Let's begin on the surface that the binder covered: two loops and the helix residues beside them, on the RNase III domain of ribonuclease 3 from Wigglesworthia glossinidia brevipalpis. One loop offered serines and a phenylalanine, the other ran toward an isoleucine flanked by glycines, and lysines dotted the site.

Here is the target: FNKLQKKMGYLFHNNIILKQALTHRSFSSKNNERLEFLGDSILNYIISDALYNNFTNIPEGKLSQMRSYLVRGNTLAEIAREFCLGDYLILGIGEVKTGGKNRDSILSNAMEAIIGGIFLDSN

And here is the starting antibody Fv: VH: QITLKESGPTLVKPTQTLTLTCTVSGFSLTEDGVHWIRQPPGKALEWLGVIYYSDDKDYNAAFMSRLTITKDNSKNQVVLTMNNMDPVDTATYYCARPFGPPYAFAYWGQGTLVTVSS VL: DIQMTQSPSSLSASVGDRVTITCKASQDIDDDLAWYQQKPGKAPKLLIYDTSKRATGVPDRFSGSGYGTDFTFTISSLQPEDIATYFCQQGYSGPFTFGQGTKLEIK

Predicted starting complex, target first:
């Protein structure tokens, strides 16, 4: 996990949280679904805050459009691939065989789960 | 403390069905899965399959036609059933689970030697 | 299936020697490689996971390196209690497969 944390620029104090964020439901009941739920809300907040502060002359409708583009699943999956996140995912054998390590929905959900995990670990 | 222990017959005749039980403690079968792995005498270990917390299963294709893994969550037991045993199936049978990395096996039972002979 | 070819098949060394064992995968397995120690009549003991990370309680003299297809396991200073068979295992793709093992003896 150290290589991933270095790429992300955040070092977890409790590595159990990071492991859970990377765990798909096909592997364990201690998986990333609840972290994903939390991370989705945090991501939308952070992006909204950044857009508001960096684009002071852009109307709300355009800001909403920009946010929607930045937080949608395929955008998150592209970012996950930049981190090589697929290499760190914990999936059941069957899910790996069907290409789960490179599936957009799995990658995007793990990205949101990591954000939720960082929020819990940094507080 | 996490433990696994295999139990069952040590001698089986050719064509008979082997049934082995893995009794676990220190973790819940509703949370994590258990793997079966065997070792023929003097040979490499062979991964047989896994049962996940969800009751989903994955089997090694080489054994899939003869192999069934089931569990009872309330009894903390995982059961291996292998049909049509042959002398080449003589091996020590282990149940195991990973800890940390998903498929590096940190916890093993003591193993039980099953001899298939007339 | 991914074949794991291990070398040498047996090895004899003196206490204090550096011991090196190699493992080759038939295809790229990234760093999903584990090393085990097995003593006669005992279950395997996990020593190294993810190529280079020591499992809990494993002494510093045990180490691993490699990536892709070529992997190395090293005991920096052999101790009497290290008499065992050592083998690698890939955790990259099911079915998970194991090397045939290297039997280590002390002169």
């Amino acid at each position: 996990f150290n290589k991933l944390q270095k790429k992300m620029g955040y070092l977890f104090h409790n590595n159990i949280i990071l492991k859970q964020a990377l765990t798909h439901r096909s592997f364990s009941s201690k998986n990333n679904e609840r972290l994903e739920f939390l991370g989705d809300s945090i991501l939308n907040y952070i992006i909204s805050d950044a857009l508001y502060n960096n684009f002071t002359n852009i109307p709300e409708g355009k800001l909403s459009q920009m946010r929607s583009y930045l937080v949608r699943g395929n955008t998150l999956a592209e970012i996950a691939r930049e981190f090589c996140l697929g290499d760190y995912l914990i999936l059941g054998i069957g899910e790996v065989k069907t290409g789960g390590k490179n599936r957009d929905s799995i990658l995007s959900n793990a990205m949101e789960a990591i954000i939720g995990g960082i929020f819990l670990d940094s507080n | 403390q996490i433990t696994l222990k295999e139990s069952g017959p040590t001698l089986v005749k050719p064509t008979q069905t082997l049934t082995l039980t893995c009794t676990v403690s220190g973790f819940s079968l509703t949370e994590d899965g258990v793997h079966w792995i065997r070792q023929p005498p003097g040979k490499a270990l062979e991964w047989l399959g896994v049962i996940y917390y969800s009751d989903d299963k994955d089997y090694n294709a080489a054994f899939m036609s003869r192999l069934t893994i089931t569990k009872d969550n309330s009894k903390n037991q995982v059961v291996l059933t292998m049909n049509n045993m042959d002398p080449v199936d003589t091996a020590t049978y282990y149940c195991a689970r990973p800890f940390g990395p998903p498929y590096a096996f940190a916890y093993w039972g003591q193993g039980t030697l099953v001899t298939v002979s007339s | 299936d991914i074949q794991m070819t291990q070398s040498p098949s047996s090895l004899s060394a003196s206490v204090g020697d550096r011991v090196t064992i190699t493992c080759k995968a038939s295809q790229d397995i990234d760093d999903d490689l584990a090393w085990y120690q097995q003593k006669p009549g005992k279950a395997p003991k996990l020593l190294i996971y993810d190529t280079s990370k020591r499992a809990t309680g494993v002494p510093d003299r045990f180490s691993g390196s490699g990536y892709g297809t070529d992997f190395t396991f090293t005991i920096s200073s052999l101790q009497p209690e290290d008499i065992a068979t050592y083998f690698c295992q890939q955790g990259y793709s099911g079915p998970f497969t194991f090397g045939q093992g290297t039997k280590l003896e002390i002169k």

All structures were predicted, and the outcomes were computed from their interfaces, not measured. Numbering runs sequentially along each chain, without an antibody scheme. I'll call antibody residues heavy or light; all others are the target's. The starting design served as the current lead until outperformed.

## Step 1: Two CDR-H2 positions

We start with heavy Y53Q/D58T. Heavy Y53 lay against R25, F27, S28 and S29 and hydrogen-bonded to the R25 backbone, while heavy D58 touched I93 and bonded to the G94 backbone.

The variant badly underperformed in silico. It could not be placed reliably on the target, perhaps because both sides of the site were disturbed at once.

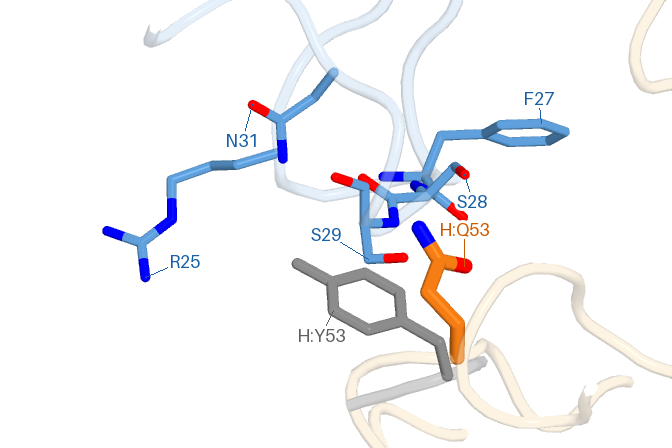
Heavy Y53Q is overlaid on the earlier pose near R25 and F27, with the old side chain gray, the new orange and target residues blue. Only one of the repeated predictions is pictured each time, with dashes for its possible hydrogen bonds; the description keeps to bonds found in a majority of the models.

## Step 2: Serine and valine

Next came heavy E31S/Y103V. Heavy E31 made backbone hydrogen bonds to S28 and S29 and a salt bridge with K30. Heavy Y103 rested on F27 and I93 and bonded to the L91 and I93 backbones.

The predicted loss was large, with no dependable pose. Serine lacks the charge and valine the reach, so either could have contributed.

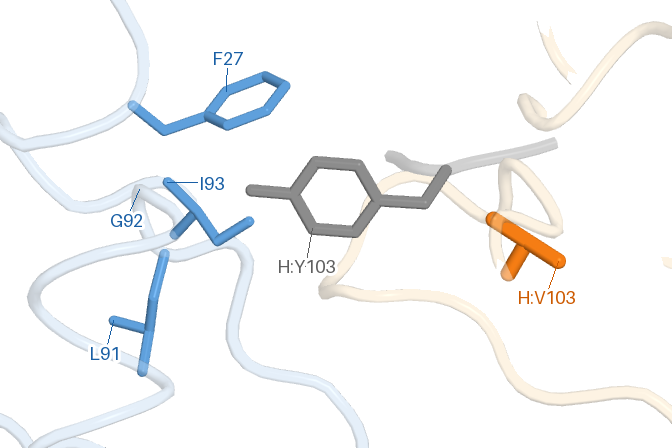
Heavy Y103V is shown beside F27, L91 and I93.

## Step 3: Neighbouring tyrosines

Heavy E31D/Y52T/Y53R shortened the partner of K30, replaced the ring on the serine loop, and changed heavy Y52, which met G92 and bonded to the I93 backbone.

This underperformed by a wide margin in silico, leaving the placement uncertain. Keeping the acid apparently could not offset removing two rings.

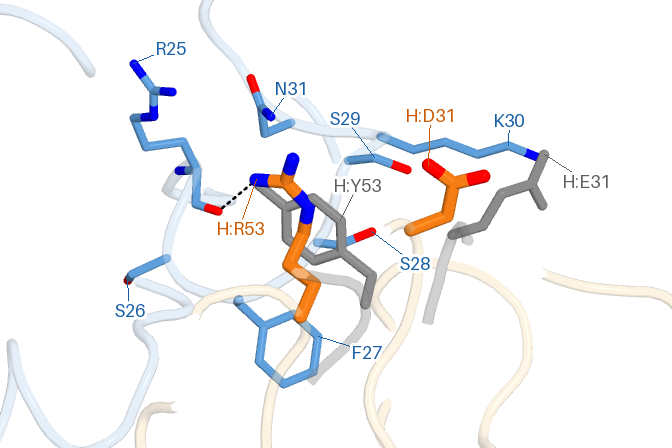
Heavy E31D/Y53R appears along the target loop from R25 to N31.

## Step 4: CDR-H1 and CDR-L3

Now consider heavy T30R/E31S with light G94H. Both heavy residues made backbone bonds to S29, and the glutamate paired with K30. Light G94 only grazed I93 and K97.

A large predicted loss followed, without a trustworthy pose. Removing an acid and adding arginine plausibly suited the neighbourhood of K30 poorly.

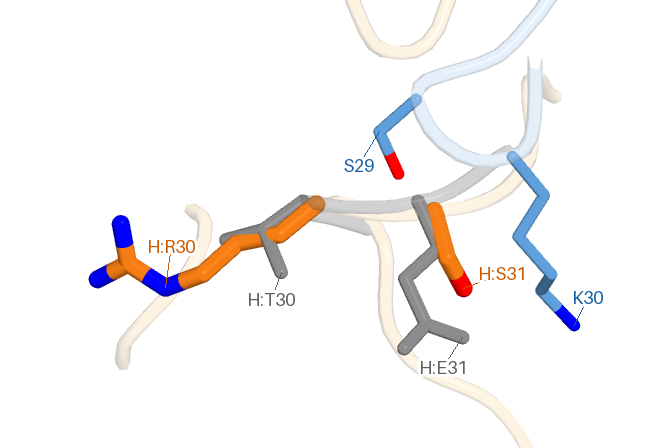
Heavy T30R/E31S is laid onto the earlier pose near S29 and K30.

## Step 5: Around S28

Heavy D32Q/Y53S changed two partners of S28, the aspartate hydrogen-bonded to it and the ring lying against it.

In silico it fell far behind, and its contacts were unresolved. Serine keeps a hydroxyl, but probably could not cover the loop as tyrosine had.

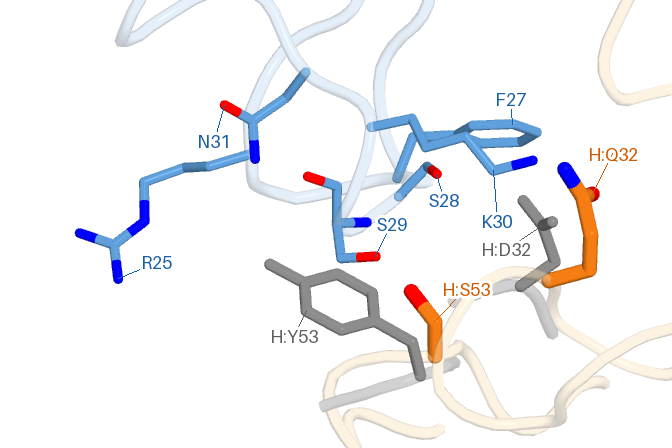
Heavy D32Q/Y53S is superimposed on the earlier pose beside F27, S28 and S29.

## Step 6: Serine and threonine

Heavy E31S/Y103T revisited the K30 salt bridge and the tyrosine spanning F27 and I93.

The result was another large predicted loss with no settled pose. Compared with valine in step 2, threonine's hydroxyl brought no evident rescue.

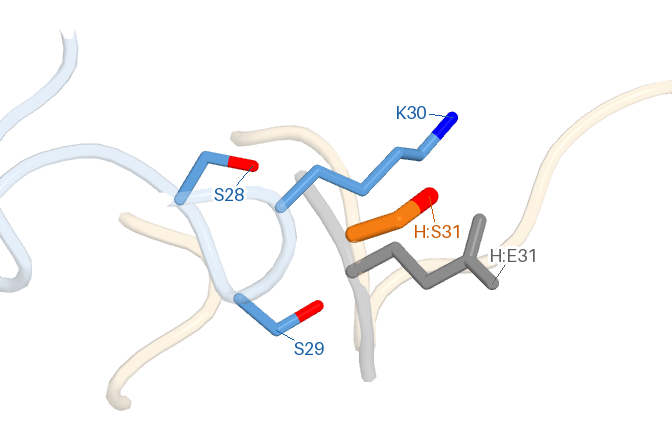
Heavy E31S is set on the earlier pose beside S28, S29 and K30.

## Step 7: Aliphatic side chains

Heavy Y52L/Y103V replaced both tyrosines that bonded to the I93 backbone.

It underperformed severely in silico and found no reliable placement. My inference is that hydrophobicity alone was insufficient against a backbone offering hydrogen bonds.

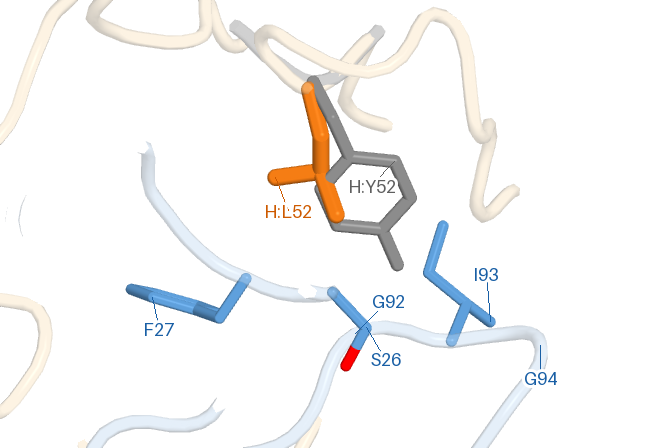
Heavy Y52L is shown with F27, G92 and I93.

## Step 8: Charged side chains

Heavy E31K/P98E/Y103R reversed the charge facing K30, replaced a proline with no steady contact, and changed the ring on F27 and I93.

The predicted loss was again large. Repulsion from K30 or a reshaped CDR-H3 might explain it, but no credible pose distinguished them.

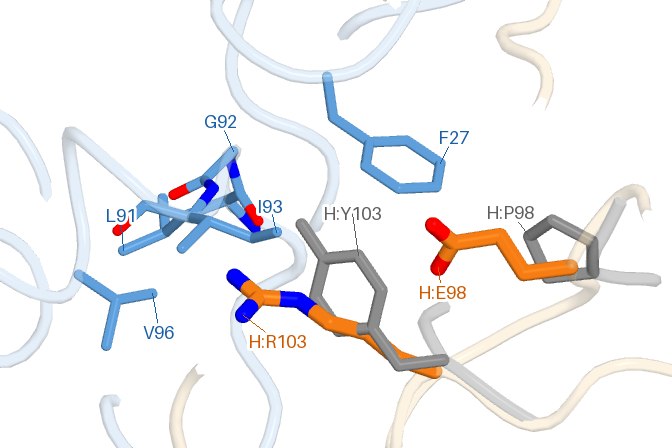
Heavy P98E/Y103R is overlaid on the earlier pose near F27, I93 and V96.

## Step 9: Around I93

Heavy Y52T/Y103M came with light G94D. Both tyrosines had bonded to the I93 backbone, and the glycine had brushed I93 and K97.

This combination greatly underperformed in silico, its pose unsettled. Methionine offers bulk, but presumably could not replace tyrosine's hydrogen bonds.

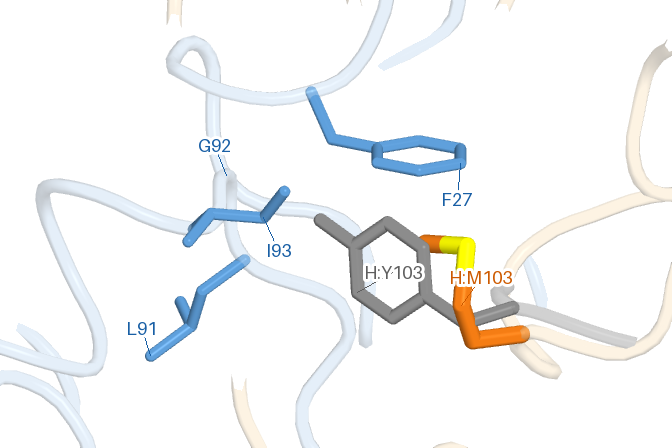
Heavy Y103M is placed on the earlier pose beside F27, L91 and I93.

## Step 10: A tyrosine hydroxyl

Heavy Y52F, at the ring on G92, accompanied light D32G/G94R. Light D32 had no steady contact, and light G94 sat at the edge of I93 and K97.

A large predicted loss resulted, with no clear placement. The missing hydroxyl may have mattered, but so may an arginine near K97.

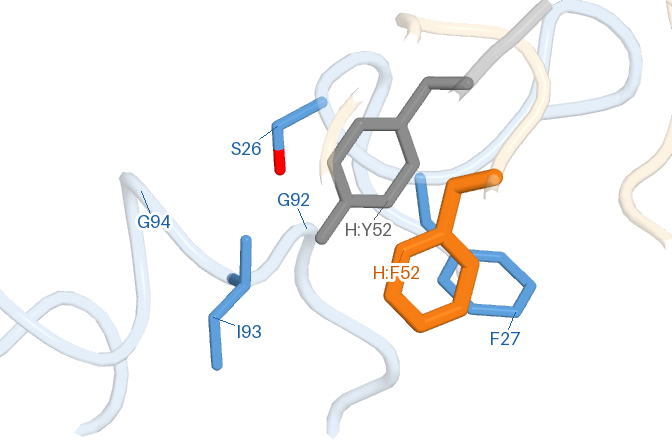
Heavy Y52F appears beside F27, G92 and I93.

## Step 11: Across the heavy loops

Take heavy D32E/D58Y/F99E. Heavy D32 bonded to S28, heavy D58 met I93 and the G94 backbone, and heavy F99 had no steady partner.

This outperformed the start in silico and became the current lead. Heavy E32 kept the S28 bond, heavy E99 had no steady contact, and heavy Y52 gained packing against F27. Heavy Y58 traded a hydrogen bond for packing across I93, G94 and K97. A broad ring plausibly suited that surface, though the three edits share the credit.

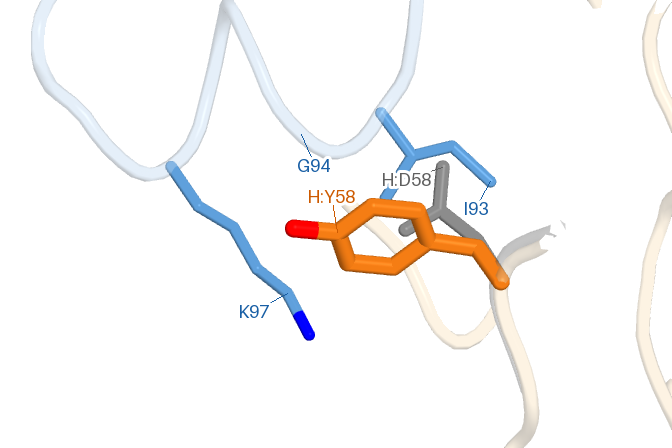
Heavy D58Y is shown with I93, G94 and K97.

## Step 12: An amide and an isoleucine

Heavy E32Q with light F96I altered the acid bonded to S28 and a ring resting on I93.

Against the current lead, the predicted loss was large, and no firm pose emerged. S28 may have preferred a charged acceptor, or I93 a flat ring.

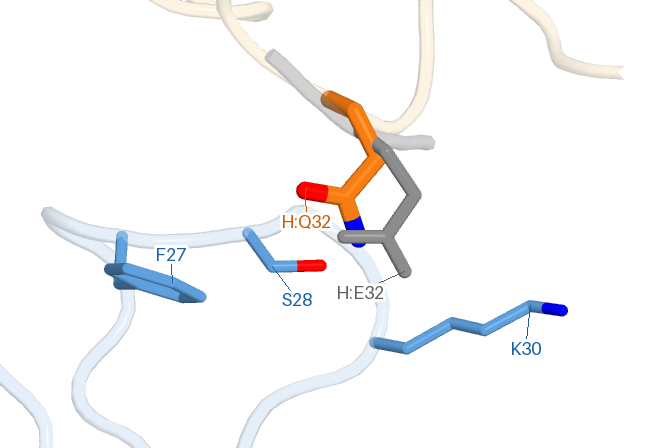
Heavy E32Q appears near F27, S28 and K30.

## Step 13: Two aspartates

Heavy A106D and light S93D changed two residues that had no steady contact with the target.

The predicted gain was large, and both edits joined the current lead. Light D93 lay against K97 and formed a salt bridge, while heavy D106 had no steady partner. Elsewhere, heavy E99 gained a backbone bond to K19, and heavy Y103 lost its packing on F27 and I93. The new charge pair seems the likeliest reason, although it was not tested alone.

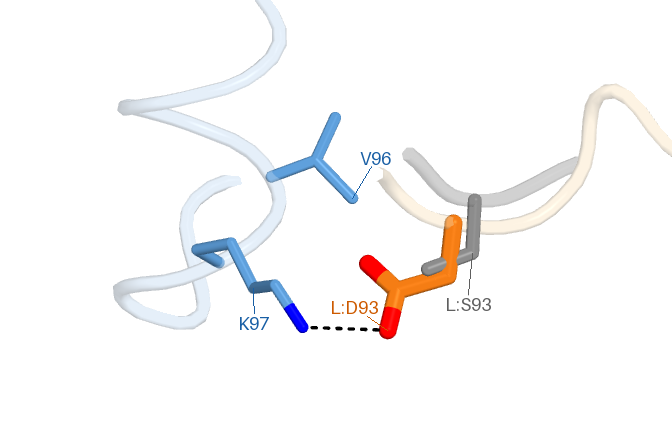
Light S93D is shown beside V96 and K97.

## Step 14: Acids in CDR-H2

Heavy Y53D/Y58D replaced the ring on the serine loop and the ring across I93, G94 and K97.

It underperformed sharply in silico. Heavy D53 bonded to S28 and S29, and heavy D58 to the I93 and G94 backbones, but heavy E31 and heavy E32 lost their bonds to the serines. New hydrogen bonds apparently did not repay those losses and the reduced packing.

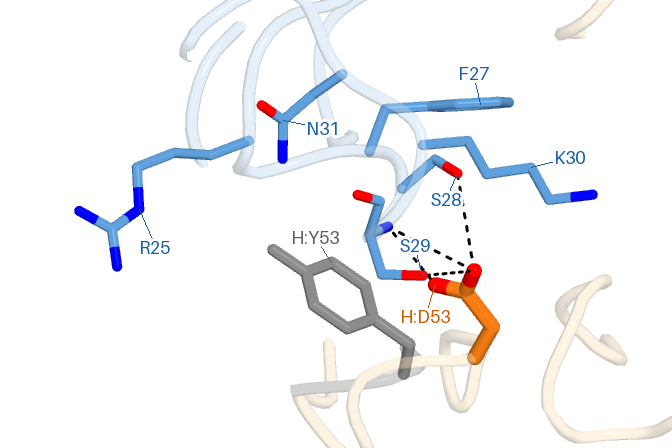
Heavy Y53D appears with R25, F27, S28 and S29.

## Step 15: Two reversions and a glycine

Heavy E32D/E99F/P102G changed, respectively, a partner of S28, a backbone partner of K19, and a proline nestled against F27 and I90.

This was a plain predicted loss. Heavy D32 kept its bond, but heavy G102 made no steady contact, and both backbone bonds to K19 vanished, despite some new contacts elsewhere. Glycine may have loosened CDR-H3.

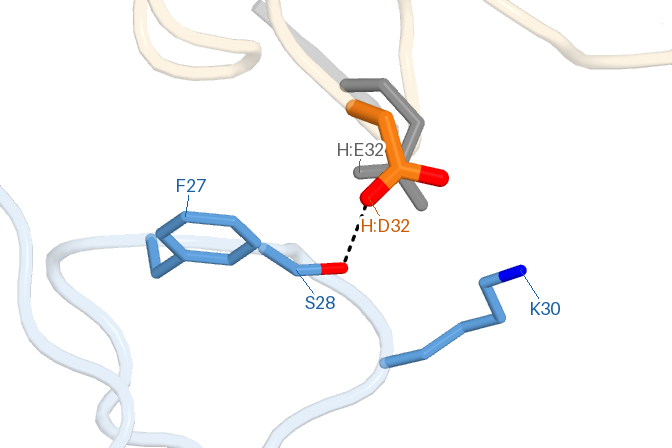
Heavy E32D is shown near F27, S28 and K30.

## Step 16: Position 53 on each chain

Heavy Y53T with light K53M changed the ring covering the serine loop and a lysine that only skimmed F1.

The variant fell far short of the current lead in silico. Threonine scarcely reached the loop, methionine had no steady contact, and the K30 salt bridge disappeared. Lost coverage of the loop was probably the main cost.

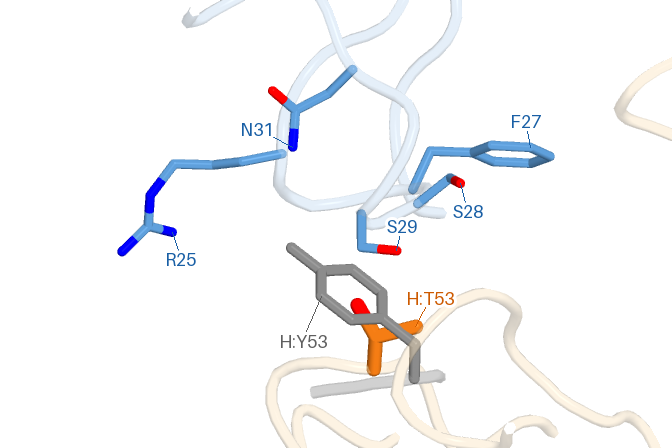
Heavy Y53T appears beside R25, S28 and S29.

## Step 17: Two reversions and a leucine

Heavy E32D/Y58D/P98L altered the acid at S28, the ring spanning I93, G94 and K97, and a proline grazing F27.

The predicted loss was large. Heavy D32 still bonded to S28 and heavy L98 still grazed F27, but heavy D58 made only a bond to the G94 backbone, and light D93 lost its packing on K97. Reduced packing there seems a reasonable explanation, though replacing proline could also have mattered.

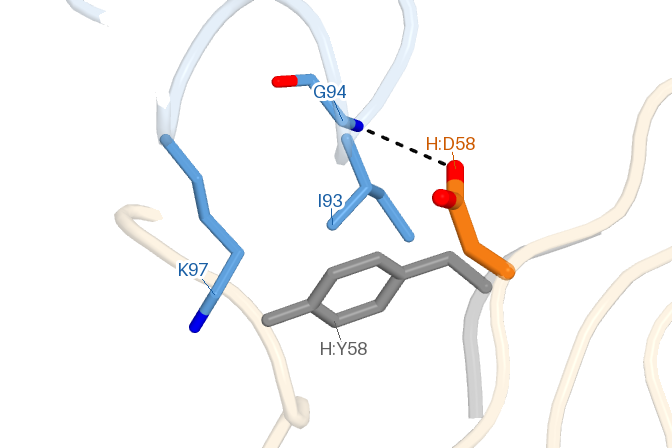
Heavy Y58D is shown with I93, G94 and K97.

## What this target wants

The best design came from step 13, carrying heavy D32E/D58Y/F99E/A106D and light S93D. It far outperformed the start in silico, with a confidently modelled interface.

Here is its sequence: VH: QITLKESGPTLVKPTQTLTLTCTVSGFSLTEEGVHWIRQPPGKALEWLGVIYYSDDKYYNAAFMSRLTITKDNSKNQVVLTMNNMDPVDTATYYCARPEGPPYAFDYWGQGTLVTVSS VL: DIQMTQSPSSLSASVGDRVTITCKASQDIDDDLAWYQQKPGKAPKLLIYDTSKRATGVPDRFSGSGYGTDFTFTISSLQPEDIATYFCQQGYDGPFTFGQGTKLEIK

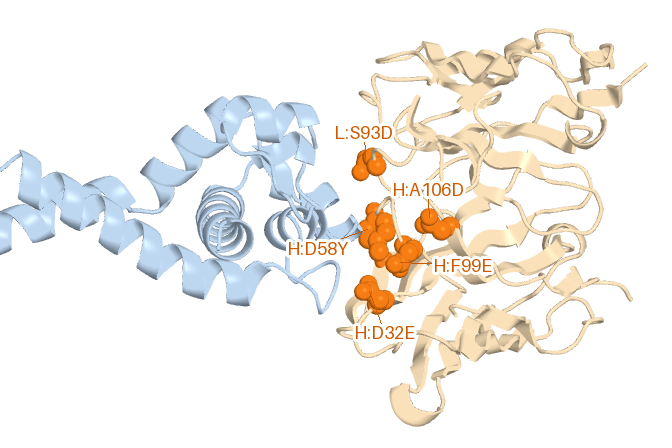
The final complex shows the target in pale blue, the binder in pale orange and side chains changed from the start as orange spheres.

So what should you take home? Along the serine loop, the predictions favored tyrosine at heavy 53, glutamate at heavy 31 facing K30, and an acid at heavy 32 for S28. Around I93, they favored aromatics: heavy W47, heavy Y58 and light F96 for packing, with heavy Y52 and heavy Y103 bonding to the target backbone. Heavy P102 covered F27 and I90, the CDR-H3 backbone met K19, and light D93 and the backbone of light G94 engaged K97.

The predictions argued against shrinking those rings, trading them for small polar groups, or placing positive charge near the lysines. Because edits always came in groups, these preferences remain inferences. Taken together, they favored keeping the aromatic core and pairing the surrounding lysines with acids.